User: The target is the Prevent-host-death protein from Methyloceanibacter marginalis: MNAEPPFEIVGRQHGRPARLAIRCKDSHHWLCLTLREFESQMRFRQTLRDAVAYSDPPIPCPDALREPVSEEQWDAWFKKALGDFKEKEQSQ

The starting binder is a nanobody, numbered sequentially rather than by an antibody scheme: QVQLQESGGGLVQAGGSLRLSCAVSGSISGIEVMGWYRQAPGKQREFVASIFGGVSTTYRDSVKGRFTISRDNAKNTVYLQMNSLKPEDTAVYYCNANQRSPSRPYYFYSYWGQGTQVTVSS

Predicted starting complex, target first:
């Protein structure tokens, strides 16, 4: 089990609804979702996979996602990313 | 459609300071995330700092407390104040701007500067 997610939540923009900026560590590209969309997981997983299709130049599949990823591994990654973000918000 | 122009790099002794600037021009609507990356010879480009919404900053652990990212929206310019510089900070520093449009609300299109050399001598 790899505890380090291939993505991190780097900030929240105020708004209705507020949106998160999420950095993809391997490719250095950025995604934007609401907290609700990220926590549901399915929108984020689809957005991460589809990022290659909308990038110019194309982004290759991140190394951590080349093999099938178990539900347990996804849950660990989401928990880590959310925990790190909440800790960062408390210290800012 | 978006142009980035970096400045402020140079040679500095360990313990010194530099301030990098990145001026952003062109079709700048929707630029919501700005950042700095760096690349040393023989290494992969690595994240240094980002700013989102003018207040949400994130730093690489090795630069926390020494580097500060800030943005001047009136000048469309992002800065990286680098204090207490160490030889391991030697790299080409790249400005990064990330633009989002309503037609693709989940995605950013990334723009990169040409880079500015920072050399920290011991």
């Amino acid at each position: 089990m790899n505890a380090e997610p291939p993505f991190e939540i780097v900030g929240r923009q105020h708004g209705r609804p507020a949106r998160l900026a999420i950095r993809c560590k391997d490719s250095h590209h950025w995604l934007c979702l609401t907290l609700r969309e990220f926590e549901s997981q399915m929108r984020f997983r689809q957005t991460l996979r589809d990022a290659v299709a909308y990038s110019d130049p194309p982004i290759p599949c991140p190394d951590a996602l080349r093999e099938p990823v178990s539900e347990e591994q996804w849950d660990a990654w989401f928990k880590k990313a959310l925990g790190d973000f909440k800790e960062k918000e408390q210290s800012q | 459609q978006v142009q980035l122009q970096e400045s402020g790099g140079g040679l500095v002794q360990a313990g010194g300071s530099l301030r990098l600037s990145c001026a952003v021009s062109g079709s700048i609507s929707g630029i919501e995330v700005m950042g700095w990356y760096r690349q040393a010879p023989g290494k992969q480009r690595e994240f240094v700092a980002s700013i989102f919404g003018g207040v949400s900053t994130t730093y690489r652990d090795s630069v926390k407390g020494r580097f500060t990212i800030s943005r001047d929206n009136a000048k469309n310019t992002v800065y990286l104040q680098m204090n207490s510089l160490k030889p391991e900070d030697t790299a080409v520093y790249y400005c990064n701007a990330n633009q989002r449009s309503p037609s693709r609300p989940y995605y950013f299109y990334s723009y990169w500067g040409q880079g500015t050399q920072v050399t920290v001598s011991s």

Where does it sit?

Model: Every structure and binding outcome here is computed rather than measured. The binder's CDR2 lies along the target strand from V10 to Q13. Its CDR3 runs beside target W30 to L33, reaching the helix around T47 and the loop at D56, while its framework meets target H28.

User: In CDR3, N98 rests on target W30, while Y106 pairs backbones with target C32, hydrogen-bonds to E37 and touches L33 and R43. Would N98V/Y106F bind better or worse?

Model: Far worse, by prediction, and no reliable pose emerges. Phenylalanine lacks the hydroxyl that could bond to E37, but valine may also be responsible.

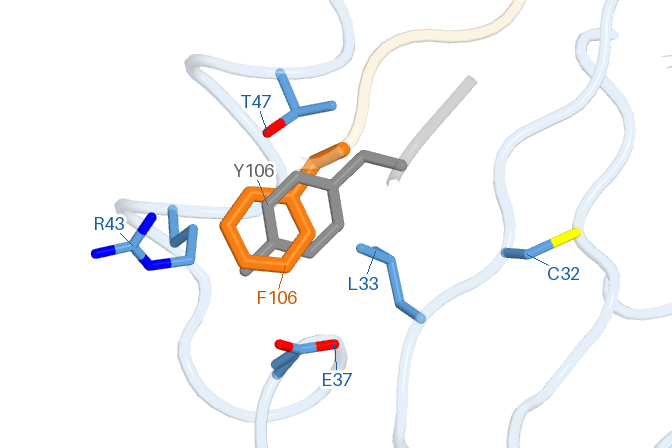
Y106F near target C32, L33 and E37, with the old side chain gray, the new one orange and target residues blue. These views use one predicted model apiece and draw its polar contacts as dashes; the description keeps to bonds found in a majority of the models.

User: Binder Y109 lies against target D56 and bonds to its backbone; S110 grazes target H28 and W30. Could Y109T/S110F tighten the hold?

Model: No, the predicted hold is much looser, with no dependable placement. A ring at 110 may be too bulky, though the changes aren't separated.

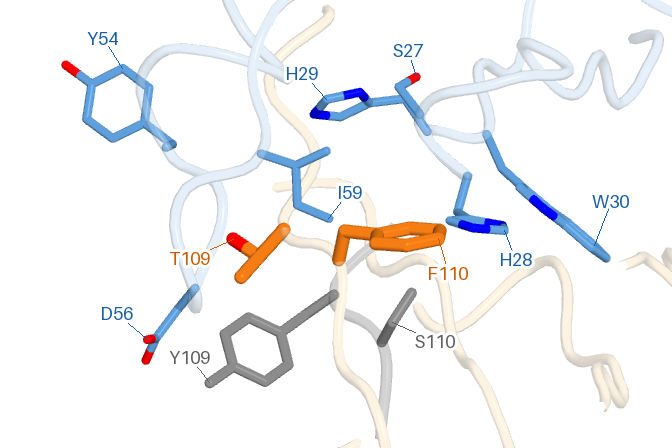
Y109T/S110F near target H28, W30 and D56.

User: Is Y109K alone, at that same contact with target D56, a gain or a loss?

Model: Seemingly a wash in the predictions. Lysine forms a salt bridge with D56, but binder F108 loses its backbone bond to target W30, perhaps offsetting it. The starting sequence remains the working design.

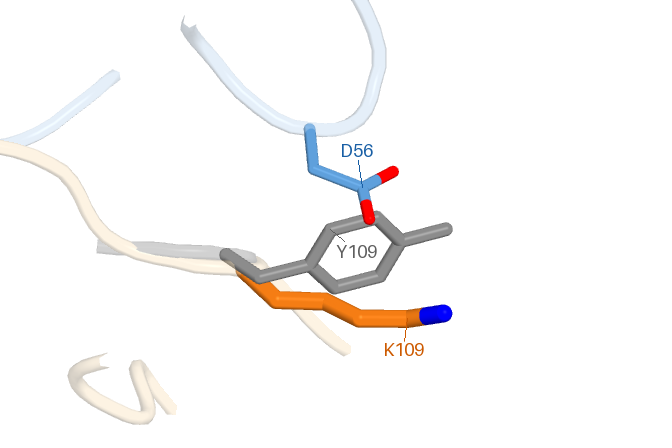
Y109K beside target D56.

User: S56 in CDR2 bonds to the backbone of target R12, and N98 touches target W30. Rate S56N/N98L: helps, hurts or neutral?

Model: It hurts predicted binding. Leucine still meets W30, but asparagine loses the R12 bond, and binder T58 loses its bond to target V10. The longer side chain may fit poorly against this strand.

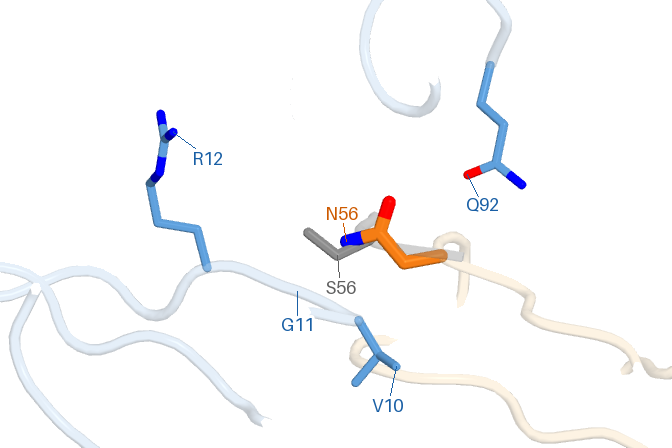
S56N near target V10, G11 and R12.

User: Binder F108 pairs backbones with target W30 and covers W30, L31 and C32. Would S56D/F108I, which also alters the serine bonded to target R12, do better or worse?

Model: Far worse in the model, which cannot place it reliably. Either a charge beside the target's backbone or isoleucine's branching close to the main chain could be the problem.

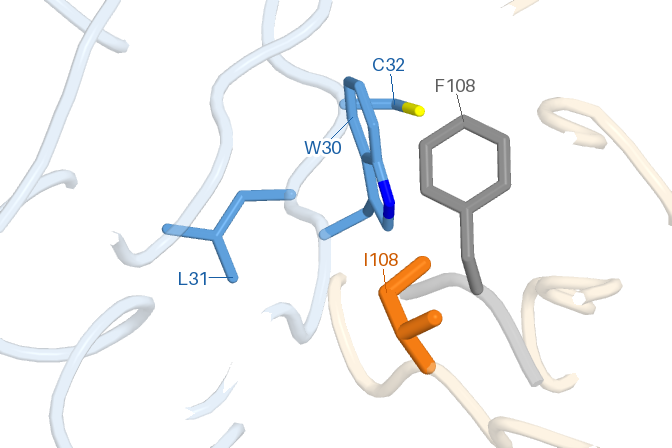
F108I beside target W30, L31 and C32.

User: In CDR3, R100 touches target C32 and the like-charged R19. Y107 lies on target L31 and helix residues T47, D50, A51 and Y54. Could R100L/Y107G grip more tightly?

Model: No, a looser grip is expected. Leucine keeps the C32 contact, but glycine leaves the helix uncovered, which probably outweighs any relief from charge repulsion.

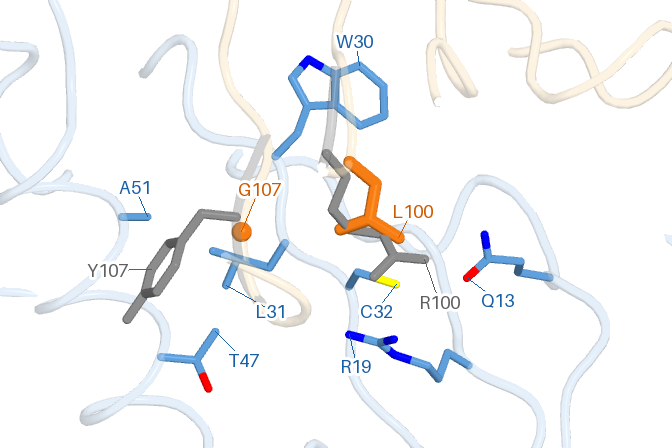
R100L/Y107G near target R19, C32, T47 and A51.

User: Binder N98 and F108 both lean on target W30. Is N98A/F108L a gain or a loss?

Model: Apparently neither, as computed. Alanine still touches W30, and leucine preserves F108's backbone bond and packing, so neither the amide nor the ring seems essential. It isn't carried forward.

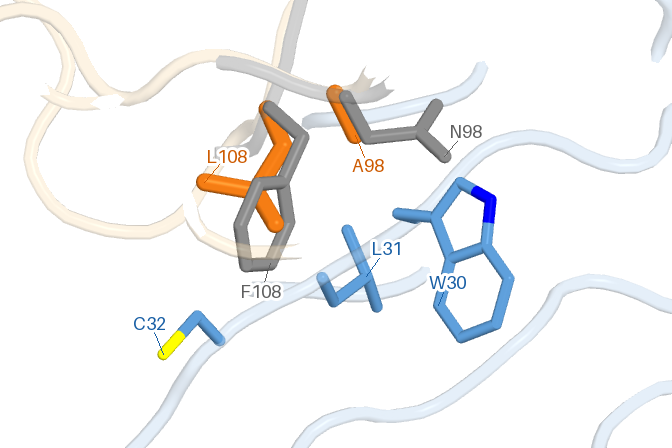
N98A/F108L beside target W30, L31 and C32.

User: Binder S110 only brushes target H28 and W30. How does S110Y rate?

Model: It hurts badly in the predictions, leaving no trustworthy pose. As with the phenylalanine variant, a ring seems not to fit: a light contact need not mean spare room.

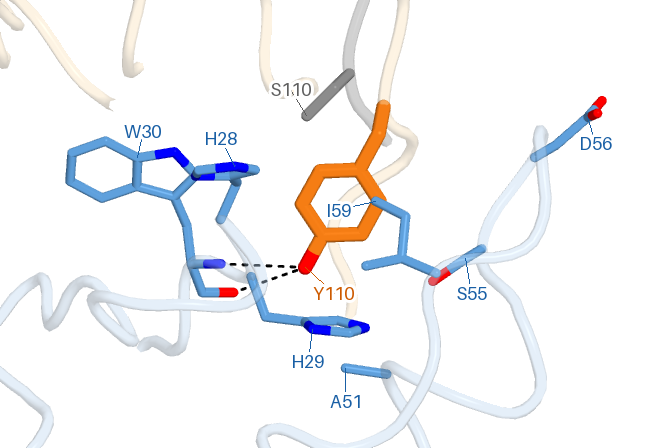
S110Y near target H28, W30 and D56.

User: Binder F108 sits on the target's W30 strand, and Y109 on its D56. Would F108E/Y109K bind better or worse?

Model: Better, by prediction, and it becomes the working design. E108 leaves the strand and pairs backbones with target D56, which K109 now hardly reaches. Binder Y106 loses its backbone bond to target C32, and binder E32 gains a hydrogen bond to target Q13.

CDR3 appears to slide along by one residue, perhaps because glutamate suits the hydrophobic W30 surface poorly. Y109K alone makes little predicted difference, so the gain seems to need F108E, though possibly only in combination.

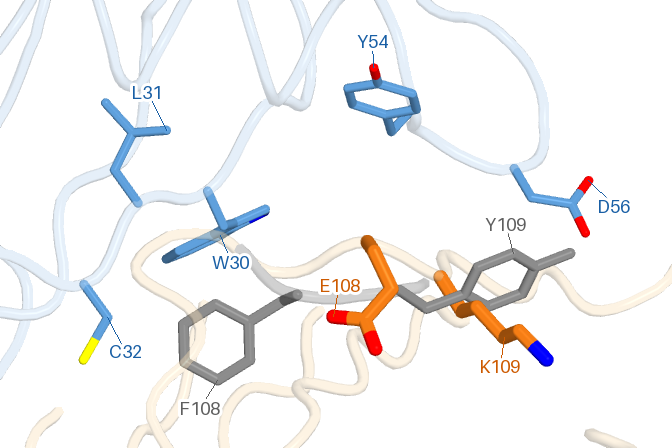
F108E/Y109K near target W30, Y54 and D56.

User: In this design, CDR2's T58 touches target E8 and V10 and hydrogen-bonds to K88. Could T58S tighten the hold?

Model: Yes, the modelled hold is tighter, and T58S joins the working design. Serine bonds to both E8 and K88. Dropping the methyl group probably lets the hydroxyl settle between these charged side chains.

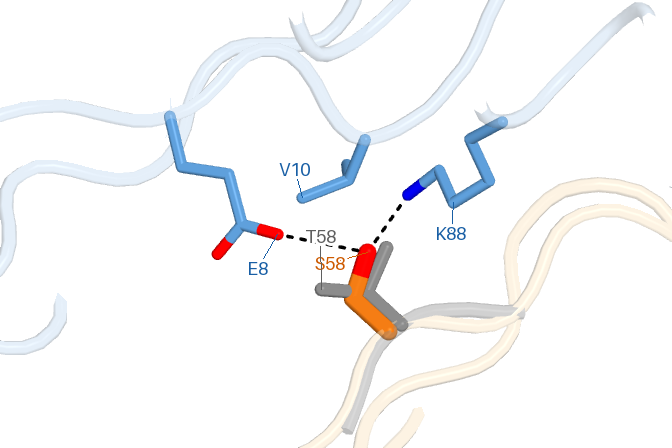
T58S among target E8, V10 and K88.

User: Binder Y106 now occupies Y107's former place, on target L31, T47, D50 and A51. Is Y106S a gain or a loss?

Model: Seemingly a large loss, with no convincing computed pose. Serine is probably too small to cover the surface between strand and helix.

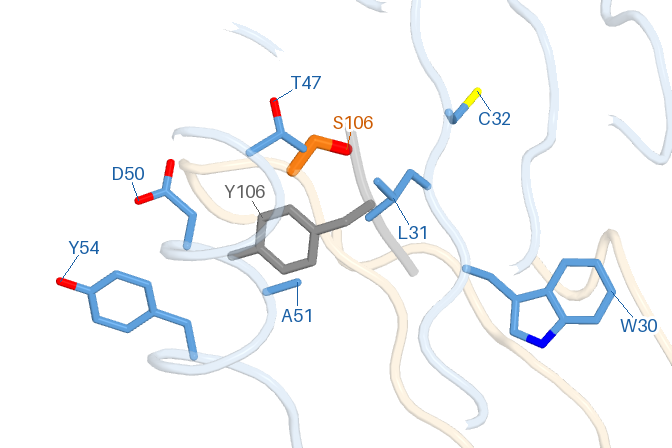
Y106S, laid onto the working design's pose, near target L31, T47 and A51.

User: Binder S58 bonds to target E8 and K88, and N96 in CDR3 skims target W30. What about S58G/N96L: helps, hurts or neutral?

Model: It hurts predicted binding greatly. Glycine makes no lasting contact, leucine still only skims W30, and binder E108 loses its bond to target D56. The missing hydroxyl is a plausible cause, but N96L may contribute.

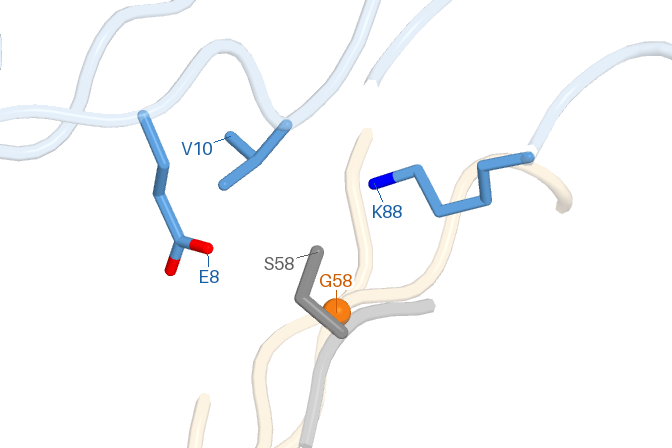
S58G near target E8, V10 and K88.

User: Binder Y107 now pairs backbones with target W30 and covers W30, L31 and C32, as F108 does in the starting design. Would Y107L be better or worse?

Model: Far worse, as modelled, with no reliable placement. Leucine is tolerated here in the N98A/F108L variant, but the shifted loop may depend on a broad ring.

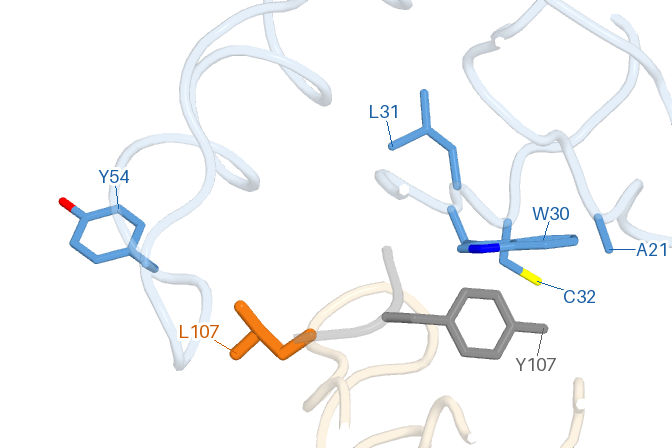
Y107L, laid onto the working design's pose, near target W30, L31 and C32.

User: Could Y107I, at that same spot on target W30, hold more tightly?

Model: No, a much looser hold is predicted. The pose shifts, and isoleucine ends up on target Y54, away from the strand. Together with leucine, this suggests that hydrophobicity alone is insufficient at 107.

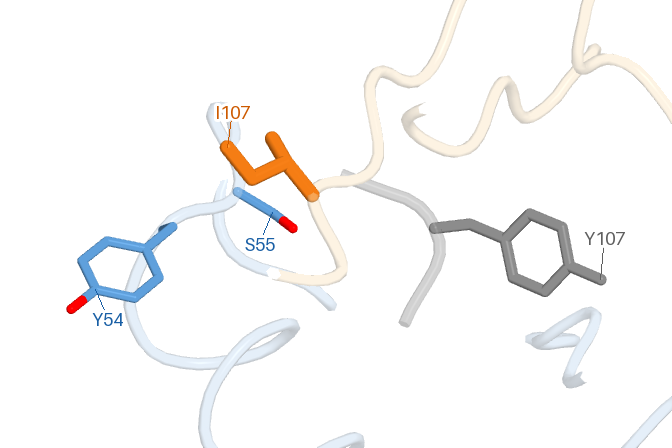
Y107I near target Y54 and S55, with the old binder laid onto the new pose.

User: Binder S58 links target E8 and K88, while R104 in CDR3 lightly touches target R19 and C32. Is S58R/R104S a gain or a loss?

Model: Seemingly a heavy loss, and the prediction settles on no clear pose. Arginine might crowd serine's spot and repel K88, although R104S could matter too.

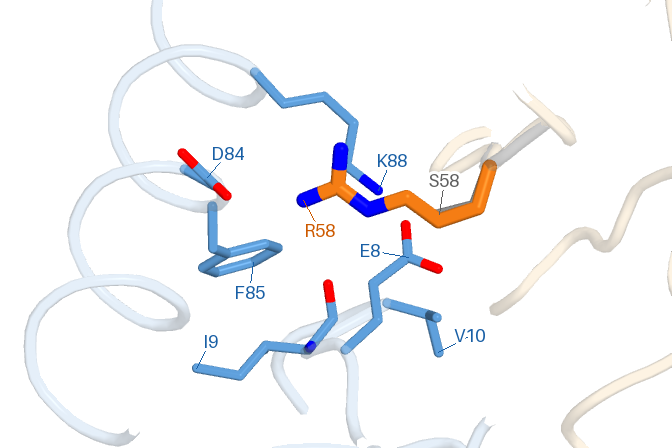
S58R, laid onto the working design's pose, near target E8, V10 and K88.

User: F52 in CDR2 spreads over target G11, R12, Q13 and A21. How would you rate F52G?

Model: It hurts, according to the model. Glycine keeps no steady contact, and binder E32 and R100 both lose their bonds to target Q13. The ring probably helps hold this region together.

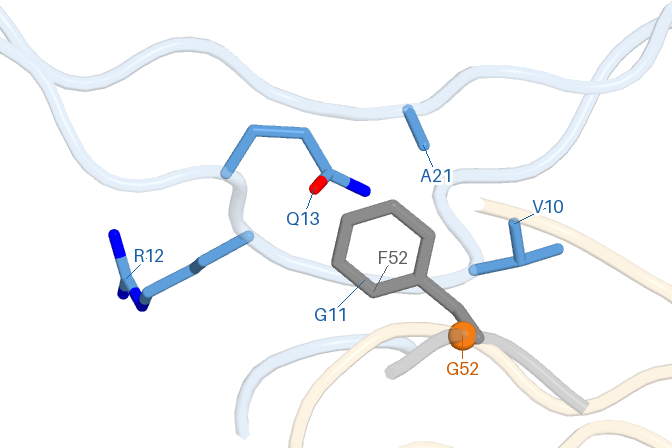
F52G near target G11, R12, Q13 and A21.

User: In CDR3, S103 grazes target R19, and S110 now pairs backbones with target D56. Would S103I/S110D bind better or worse?

Model: Far worse, by prediction, without a credible pose. Aspartate beside D56 would bring like charges together, though the isoleucine cannot be ruled out.

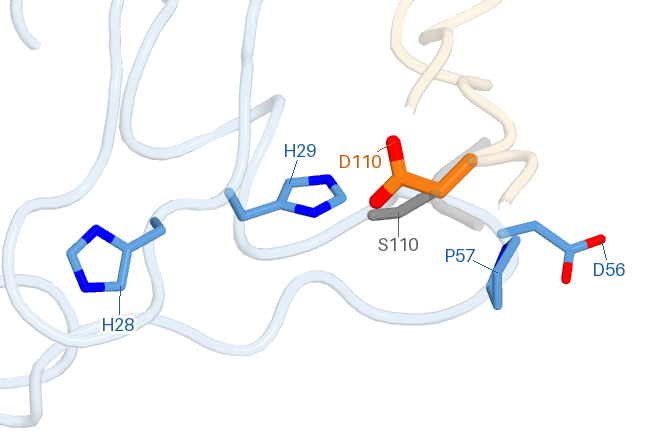
S110D near target H28, D56 and P57.

User: Could F52N, replacing the ring on target G11 to Q13 and A21, tighten the hold?

Model: No, the predicted hold stays similar. Asparagine touches G11 and hydrogen-bonds to the R12 backbone and to Q13, which apparently makes up for the lost packing. The working design keeps F52.

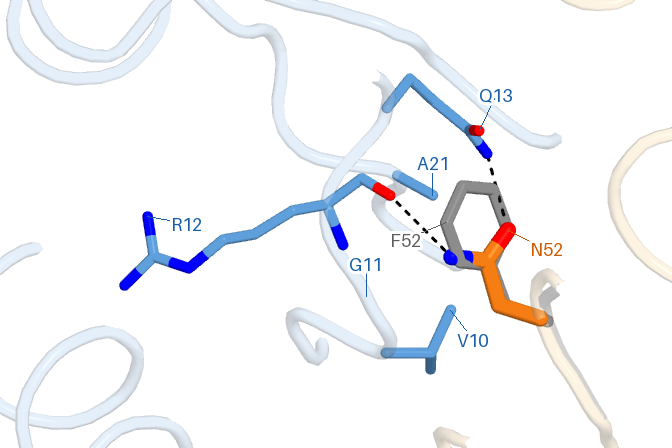
F52N near target G11, R12 and Q13.

User: Which design is best overall?

Model: T58S/F108E/Y109K, which has a confidently modelled interface and is predicted to bind far better than the start: QVQLQESGGGLVQAGGSLRLSCAVSGSISGIEVMGWYRQAPGKQREFVASIFGGVSTSYRDSVKGRFTISRDNAKNTVYLQMNSLKPEDTAVYYCNANQRSPSRPYYEKSYWGQGTQVTVSS

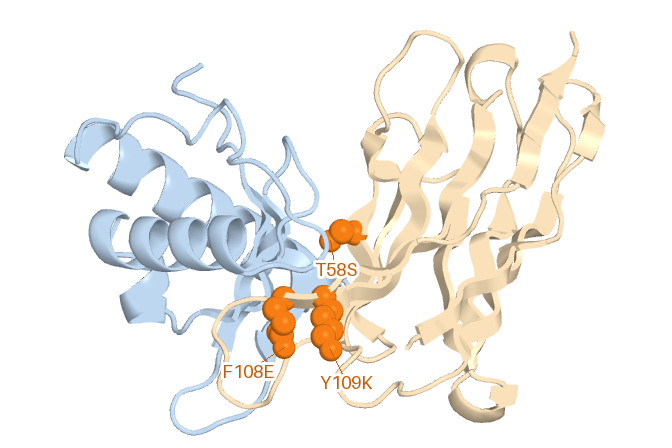
The final complex, with the target pale blue, the binder pale orange and side chains that differ from the start as orange spheres.

User: What does this target want from a binder?

Model: The predictions favor a CDR3 that pairs backbones with the target, here through P105 to C32, Y107 to W30, and E108 and S110 to D56. In that arrangement they favor tyrosines at binder 106, against the target's helix, and 107, over its W30 strand. In CDR2, they favor serine at 58, between target E8 and K88, and either phenylalanine's packing or asparagine's hydrogen bonds at 52. Binder Y37 and W112 also flank target H28, though no variant tests them.

They argue against shrinking binder 106, putting leucine or isoleucine at 107, removing the side chain at 52, or placing a ring at 110. Glycine or arginine at 58, asparagine or aspartate at 56, and aspartate at 110 also look unfavorable, but each appears only alongside another change.